# A minibinder for the active-site face of thioredoxin

The binder covers the face of bacterial thioredoxin around its redox-active cysteines, where an exposed tryptophan and a pair of neighbouring loops offer nonpolar surface and free backbone groups.

Target sequence: MAQDITDASFQAEVIESSEPVLVDFWAPWCGPCRAVSPVLEEIASEHQLRVVKVNVDENQQTAAQYGVLSLPTMILFKDGVEAAKVIGAYPKKKLVAQLALGG

Starting binder, 74 residues: DMSDTAYRVFKDFVDYIRDNGIEFEDGDVVKVDVKISDDVTVHTTIYRRGGYILFDMIVIDGDDVFGTIYMWKQ

Co-folded model of the target and the binder:
């Protein structure tokens, strides 16, 4: 189960992480977000990738900082910088490809 | 790209709403289906929530399905 990250914890948990972190920007009312959540859990398990969630209703500063205009938005961070960004709920294979995890 | 398709359709809806002075109220729900090509269809549900107009979009491209929700402040 992916950890919930807040405006207060984003720096320590994502930016200062020594490991890659996939950030899932979501909201409770977002249907596509609910559809992609189990897919992200599969990807995390298969690729030993840390996945965390930022609820944009409760964490507006982080959402604004990364220009999140649509949901879901997934951003892969490596060494505190954006390595990949996926906007929207794609099928698993395309999501893996866009995050550059398979190769 | 399905994301680019969704964005173009979203922008067309926003332009239409602005150009025609359309106002959304709580409880209003509009559903629009747009066929882009033989293989590509966009299903959009437009409704109001929390100060935003939401565009819940599903793009169907052959067997592939893509979903996103745009949040627009009118």
């Amino acid at each position: 189960m992916a950890q919930d990250i807040t405006d207060a914890s984003f720096q320590a948990e994502v930016i200062e992480s020594s490991e890659p972190v996939l950030v899932d920007f979501w909201a409770p009312w977002c249907g596509p977000c609910r559809a992609v959540s189990p897919v992200l859990e599969e990807i995390a398990s298969e690729h030993q990738l840390r996945v965390v969630k930022v609820n944009v209703d409760e964490n507006q500063q982080t959402a604004a900082q990364y220009g999140v205009l649509s949901l879901p938005t997934m951003i892969l961070f490596k060494d505190g910088v954006e390595a990949a960004k996926v906007i929207g709920a794609y099928p698993k294979k395309k999501l893996v490809a866009q995050l550059a995890l398979g190769g | 790209d399905m994301s680019d398709t969704a964005y173009r359709v979203f922008k067309d809806f926003v332009d239409y709403i602005r150009d025609n002075g359309i106002e959304f109220e709580d409880g209003d729900v509009v559903k629009v289906d747009v066929k882009i090509s033989d293989d590509v269809t966009v299903h959009t549900t437009i409704y109001r929530r929390g100060g935003y107009i939401l565009f819940d979009m599903i793009v169907i491209d052959g067997d592939d399905v893509f979903g996103t929700i745009y949040m627009w402040k009118q």

The binder's strand 4 runs across this face, hydrogen bonding to the backbone of target Leu69, Leu71 and Ala89. Strands 2 and 3 meet target Trp29, and helix 1 reaches target Tyr90.

All structures and changes in binding described here are computed, and none is measured. Each round makes substitutions in the binder and is compared with the parent, the best design up to that point.

## Strand 4 and its neighbours

Round 1 changes phenylalanine 66 to lysine, and the model finds the variant less likely to bind. The parent's ring lies against target Ile87, Gly88 and Tyr90. The variant cannot be placed reliably, but a charged amine is plausibly a poor match for this largely nonpolar patch.

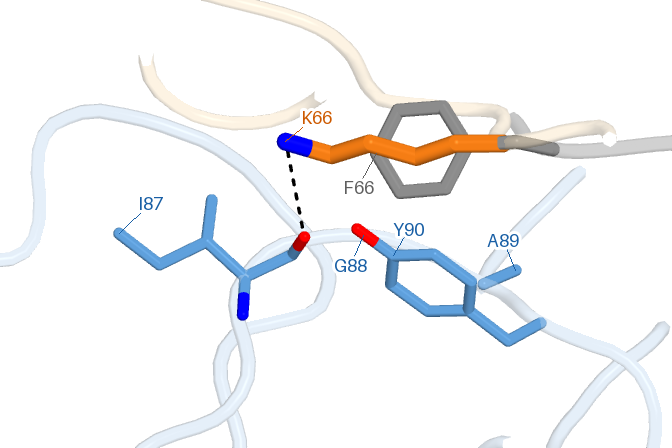
Phenylalanine 66 to lysine near target Ile87, Gly88 and Tyr90, with the old side chain gray, the new one orange and target residues blue. The close-ups each come from a single predicted structure, whose polar contacts are dashed; the text counts only contacts that most of the models share.

Round 2 combines threonine 68 to phenylalanine, isoleucine 69 to leucine and tyrosine 70 to leucine. Binding becomes far less likely, by the model. In the parent, Thr68 and Ile69 hydrogen bond to the backbone of target Leu71, Ile69 touches target Trp29, Cys30 and Pro32, and Tyr70 meets target Ser70. With no dependable structure, the loss cannot be assigned.

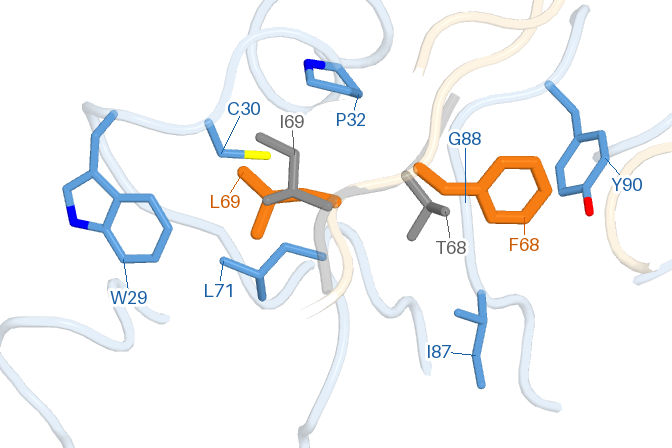
Isoleucine 69 to leucine and threonine 68 to phenylalanine, with target Trp29, Pro32, Leu71 and Gly88.

In round 3, aspartate 1 to glutamine, glycine 67 to asparagine and isoleucine 69 to methionine give a design predicted less likely to bind. The parent's Asp1 hydrogen bonds to target Tyr90, and its Gly67 and Ile69 pair with the target backbone. The new arrangement is too uncertain to show what survives.

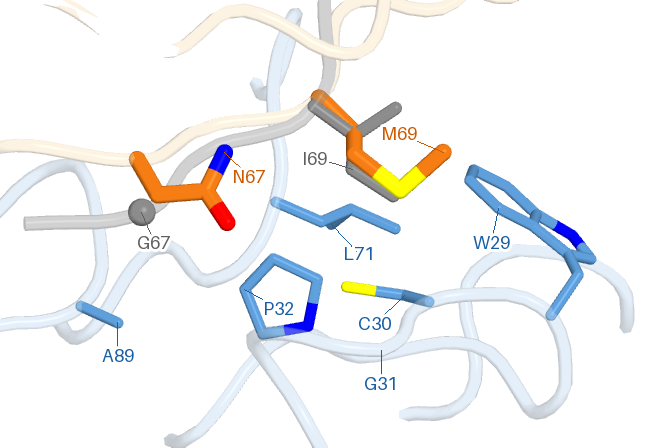
Isoleucine 69 to methionine and glycine 67 to asparagine, near target Trp29, Pro32 and Ala89.

Round 4 takes leucine 54 to phenylalanine, aspartate 64 to glutamate and tyrosine 70 to leucine, and the model rates binding much less likely. The parent's Leu54 rests on target Trp29, its Asp64 forms a salt bridge with target Lys94, and its Tyr70 covers target Ser70. New side-chain sizes could upset any of these, though the variant's position is unresolved.

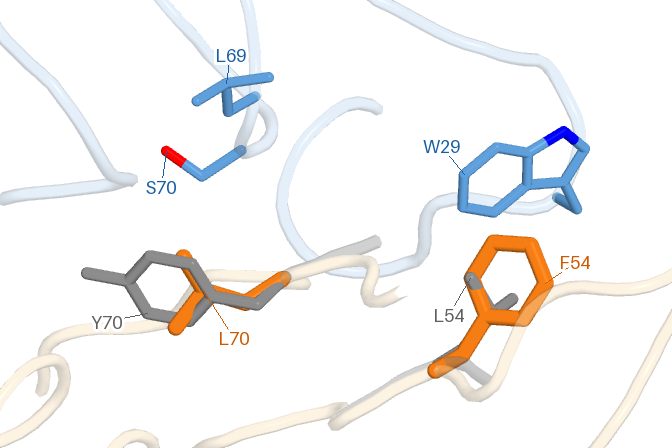
Tyrosine 70 to leucine and leucine 54 to phenylalanine, beside target Trp29, Leu69 and Ser70.

Round 5, methionine 71 to valine, leaves the design far less likely to bind in the model. Binder Met71 stretches across target Trp29, Leu69, Ser70 and Leu71 and pairs with the Leu69 backbone. No reliable complex emerges, but short, branched valine probably cannot span that surface.

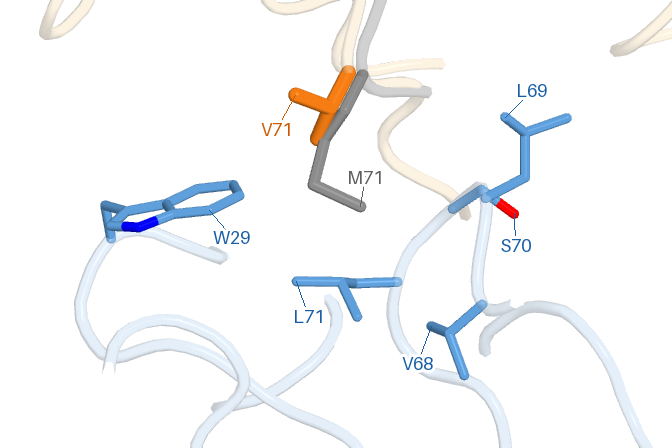
Methionine 71 to valine, with target Trp29, Leu69, Ser70 and Leu71.

## Helix 1 and the Tyr90 patch

Round 6 brings methionine 2 to isoleucine, arginine 49 to isoleucine and valine 65 to tyrosine. By the model, this design is much less likely to bind. The parent's Met2 touches target Tyr90, and its Val65 only grazes target Ala89 and Pro91. Its Arg49 lies against target Trp29 and forms a salt bridge with target Asp57, which isoleucine cannot do. An uncertain structure leaves the cause open.

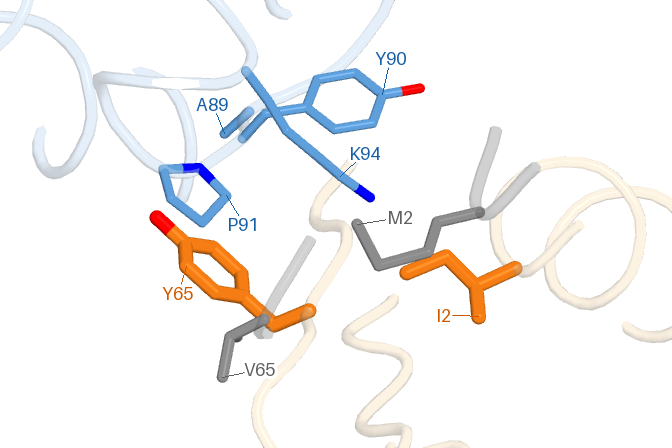
Valine 65 to tyrosine and methionine 2 to isoleucine, near target Tyr90, Pro91 and Lys94.

With methionine 2 to tyrosine, phenylalanine 66 to valine and tyrosine 70 to valine, round 7 is predicted less likely to bind. The valines replace rings that cover target Ile87, Gly88, Tyr90 and Ser70. Lost coverage is a possible reason, without a trustworthy complex to confirm it.

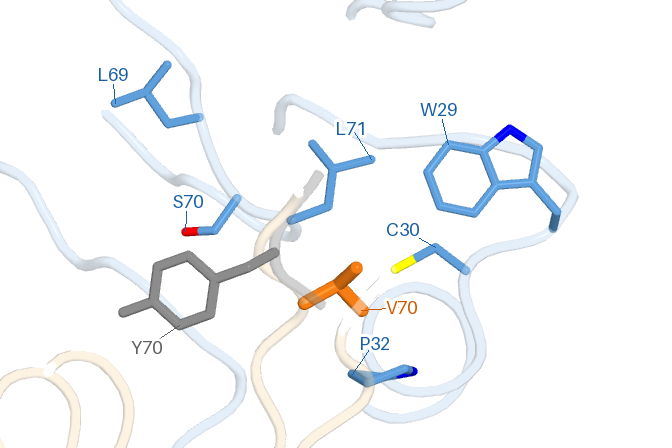
Tyrosine 70 to valine, overlaid on the parent's pose near target Leu69, Ser70 and Leu71.

Round 8 changes tyrosine 47 to glutamine, phenylalanine 66 to valine and isoleucine 69 to asparagine, and the modelled likelihood of binding drops sharply. The parent's Tyr47 merely brushes target Trp29, whereas its Phe66 and Ile69 sit on nonpolar surface. Shrinking one and making the other polar may both cost something, but the variant has no settled placement.

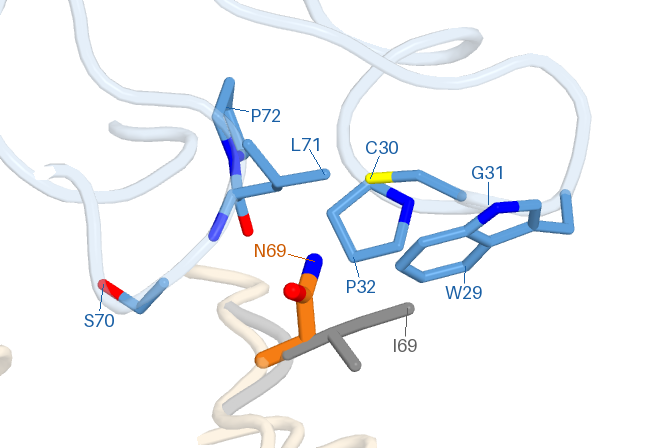
Isoleucine 69 to asparagine, overlaid on the parent's pose beside target Trp29, Cys30 and Pro32.

Round 9 combines methionine 2 to glutamine, phenylalanine 66 to methionine and tyrosine 70 to phenylalanine. The model finds it more likely to bind, and it becomes the parent. Binder Gln2 keeps the contact with target Tyr90 and adds a hydrogen bond to target Lys94. Binder Met66 covers target Gly88 and Tyr90 but leaves Ile87, which binder Ser3 now touches. Binder Phe70 reaches target Leu69 as well as Ser70, while binder Asp1 loses its hydrogen bond. The gain belongs to the set as a whole.

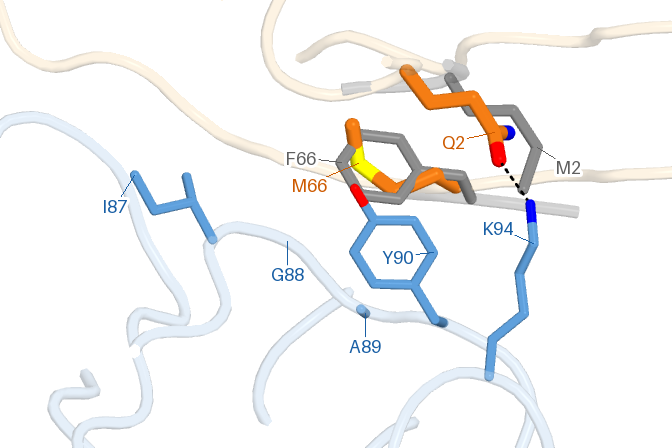
Phenylalanine 66 to methionine and methionine 2 to glutamine, with target Gly88, Tyr90 and Lys94.

In round 10, methionine 66 to isoleucine makes binding less likely, by the model. Isoleucine still touches target Gly88 and Tyr90, but binder Ser3 loses target Ile87. Branching near the backbone may shift how helix 1 sits.

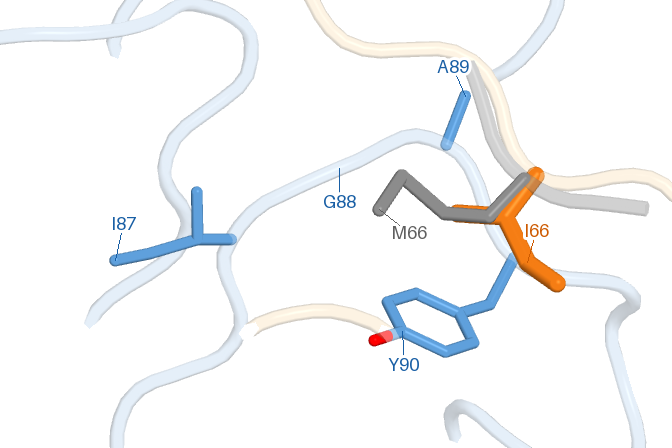
Methionine 66 to isoleucine, beside target Ile87, Gly88 and Tyr90.

## Around Trp29 and Pro32

Round 11 takes leucine 54 to phenylalanine, phenylalanine 70 to leucine and methionine 71 to isoleucine; the result is predicted far less likely to bind. Binder Phe54 still meets target Trp29, but binder Leu70 loses target Leu69. Binder Ile71 keeps only Trp29, giving up the target's Leu69 to Leu71 stretch and the backbone hydrogen bond. Binder Arg49 also leaves Trp29, although binder Ile69 gains side-chain contact with target Leu71. The losses at position 71 echo round 5, without proving it the cause.

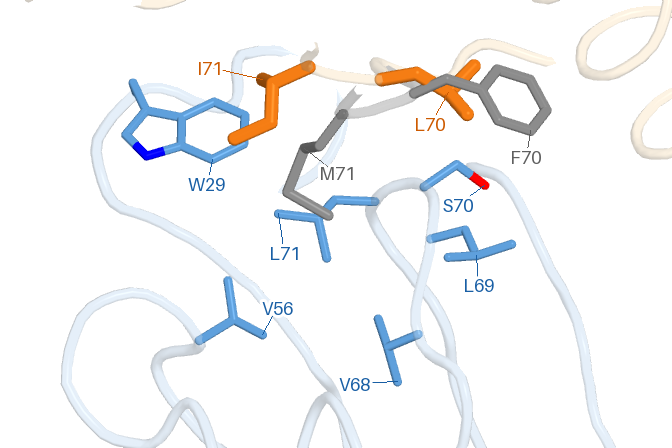
Methionine 71 to isoleucine and phenylalanine 70 to leucine, with target Trp29, Leu69 and Ser70.

Glycine 67 to threonine, in round 12, makes the design more likely to bind in the model and is carried forward. The backbone hydrogen bond to target Ala89 remains, and the new side chain touches target Pro32. Threonine probably helps by filling that space and by favoring a strand conformation more than glycine does.

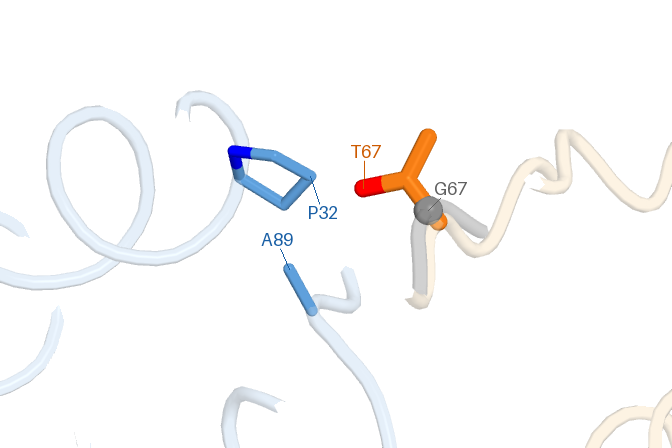
Glycine 67 to threonine, with target Pro32 and Ala89.

Round 13 makes the substitutions glutamate 23 to arginine, arginine 49 to histidine and threonine 68 to valine. Predicted more likely to bind, it becomes the parent. Binder position 23 has no lasting target contact either way, and binder His49 stays against target Trp29. Binder Val68 trades threonine's hydrogen bonds to target Ser70 and the Leu71 backbone for contact with target Gly88. Those bonds appear dispensable, though no one substitution can be credited.

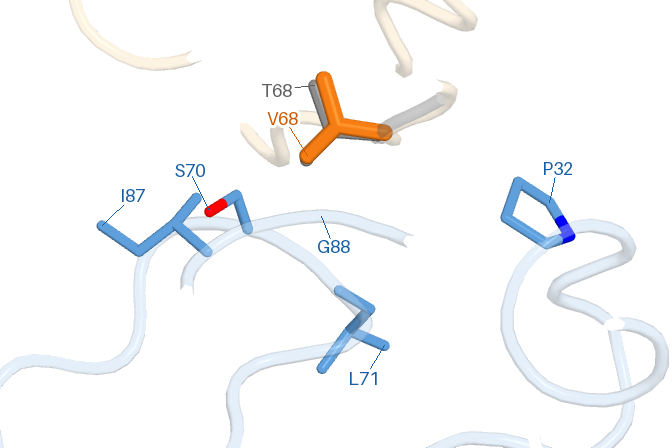
Threonine 68 to valine, near target Ser70, Leu71 and Gly88.

## The rim and centre of the site

In round 14, glutamine 2 to phenylalanine, aspartate 64 to glutamine and isoleucine 69 to methionine leave binding much less likely, by the model. Binder Phe2 touches target Tyr90 and Lys94 but cannot hydrogen bond to the lysine, and binder Gln64 reduces the salt bridge to a hydrogen bond. Binder Met69 loses target Pro32. Both rim and centre give something up, so either may be responsible.

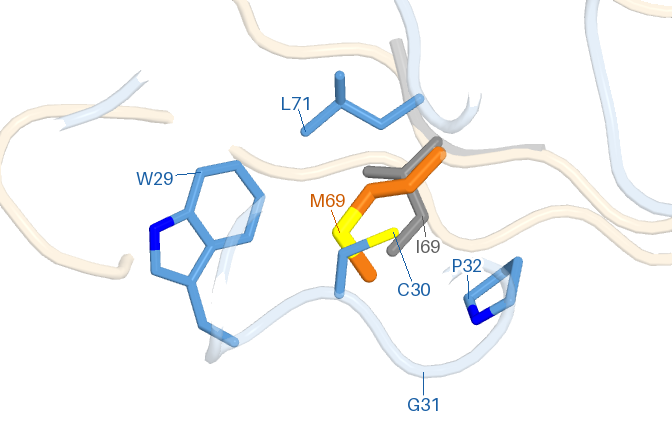
Isoleucine 69 to methionine, beside target Trp29, Cys30 and Pro32.

Round 15 changes leucine 54 to methionine, and the model considers it less likely to bind. Both side chains lie against target Trp29, so the contacts do not explain the difference.

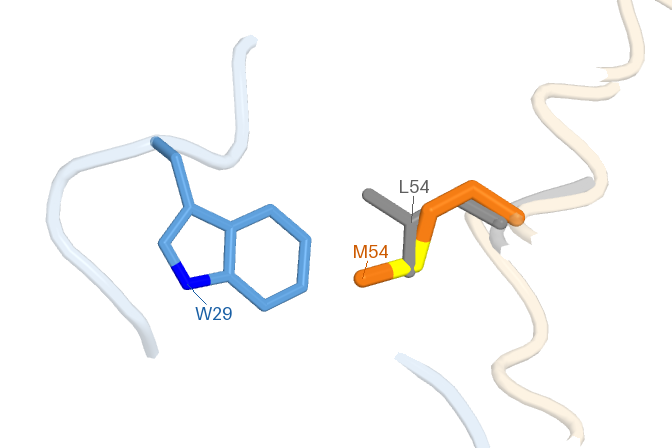
Leucine 54 to methionine, next to target Trp29.

Isoleucine 69 to phenylalanine, in round 16, is predicted far less likely to bind. The contacts with target Trp29, Cys30 and Pro32 and the backbone bond to target Leu71 all persist, so they offer no explanation. Since every replacement here accompanies a loss, isoleucine's particular shape may matter.

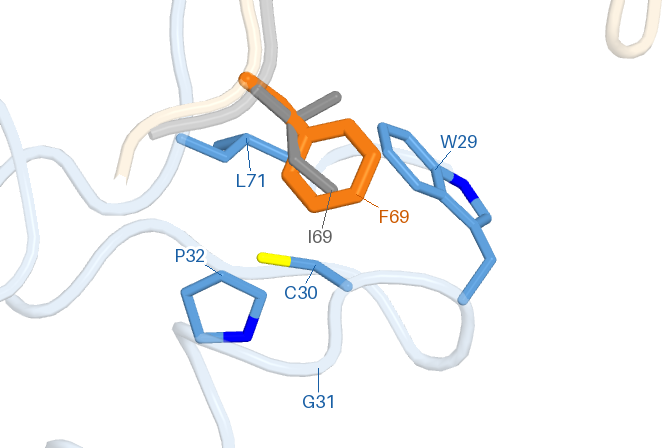
Isoleucine 69 to phenylalanine, with target Trp29, Cys30, Pro32 and Leu71.

Round 17 combines serine 3 to alanine, methionine 66 to tyrosine and threonine 67 to lysine, and binding is less likely by the model. Binder Tyr66 spreads over target Ile87 through Tyr90 and hydrogen bonds to the Ile87 backbone, while binder Lys67 keeps threonine's contacts. However, binder Ala3 only skims target Ile87 and Tyr90, and binder Gln2 no longer rests on Tyr90. The larger ring may crowd helix 1 away, though the substitutions are not separated.

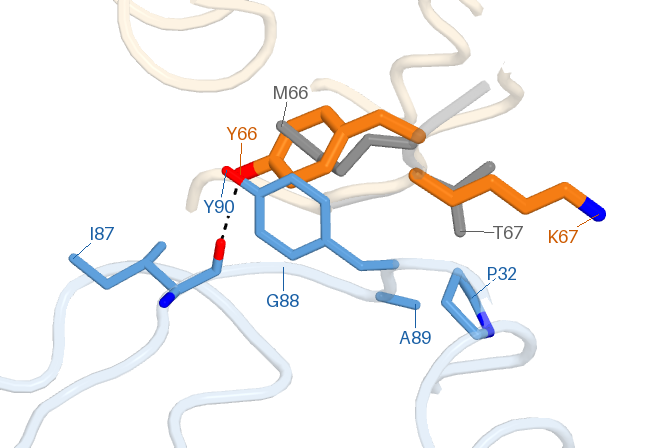
Methionine 66 to tyrosine and threonine 67 to lysine, with target Pro32, Ile87 and Tyr90.

## The resulting interface

The best design is that of round 13, which also carries the substitutions of rounds 9 and 12. Its interface is modelled with confidence, and it is predicted far more likely to bind than the starting design.

Final sequence: DQSDTAYRVFKDFVDYIRDNGIRFEDGDVVKVDVKISDDVTVHTTIYRHGGYILFDMIVIDGDDVMTVIFMWKQ

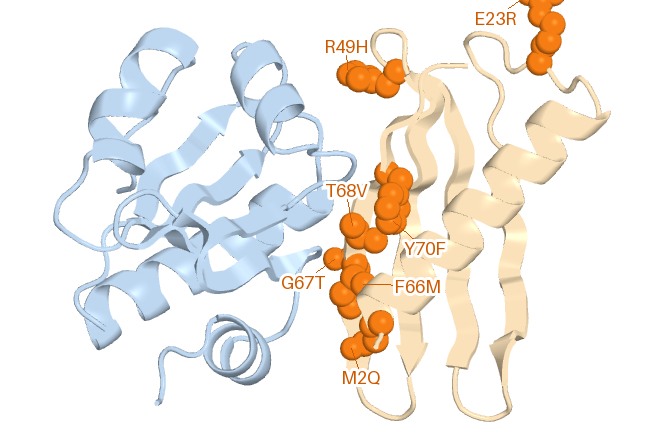
The whole complex, with the target pale blue, the binder pale orange and side chains that differ from the start as orange spheres.

## What this target wants

The predictions favor a strand that pairs with the target's loop backbones through binder positions 67, 69 and 71. Along it, they favor compact threonine at 67 against target Pro32, isoleucine at 69 beside target Trp29 and Cys30, and long, unbranched methionine at 71. Leucine is preferred at binder position 54, against Trp29, and methionine over isoleucine at 66, against target Tyr90.

With evidence only from combined substitutions, they also favor a ring at binder position 70, valine at 68, histidine at 49, and Gln2 and Asp64 as polar partners for target Lys94.

The predictions argue against lysine at binder position 66, a bulky ring at 69 and short, branched side chains at 71. Keeping the same contacts is not enough, since even one nonpolar residue replacing another can make binding less likely in the model.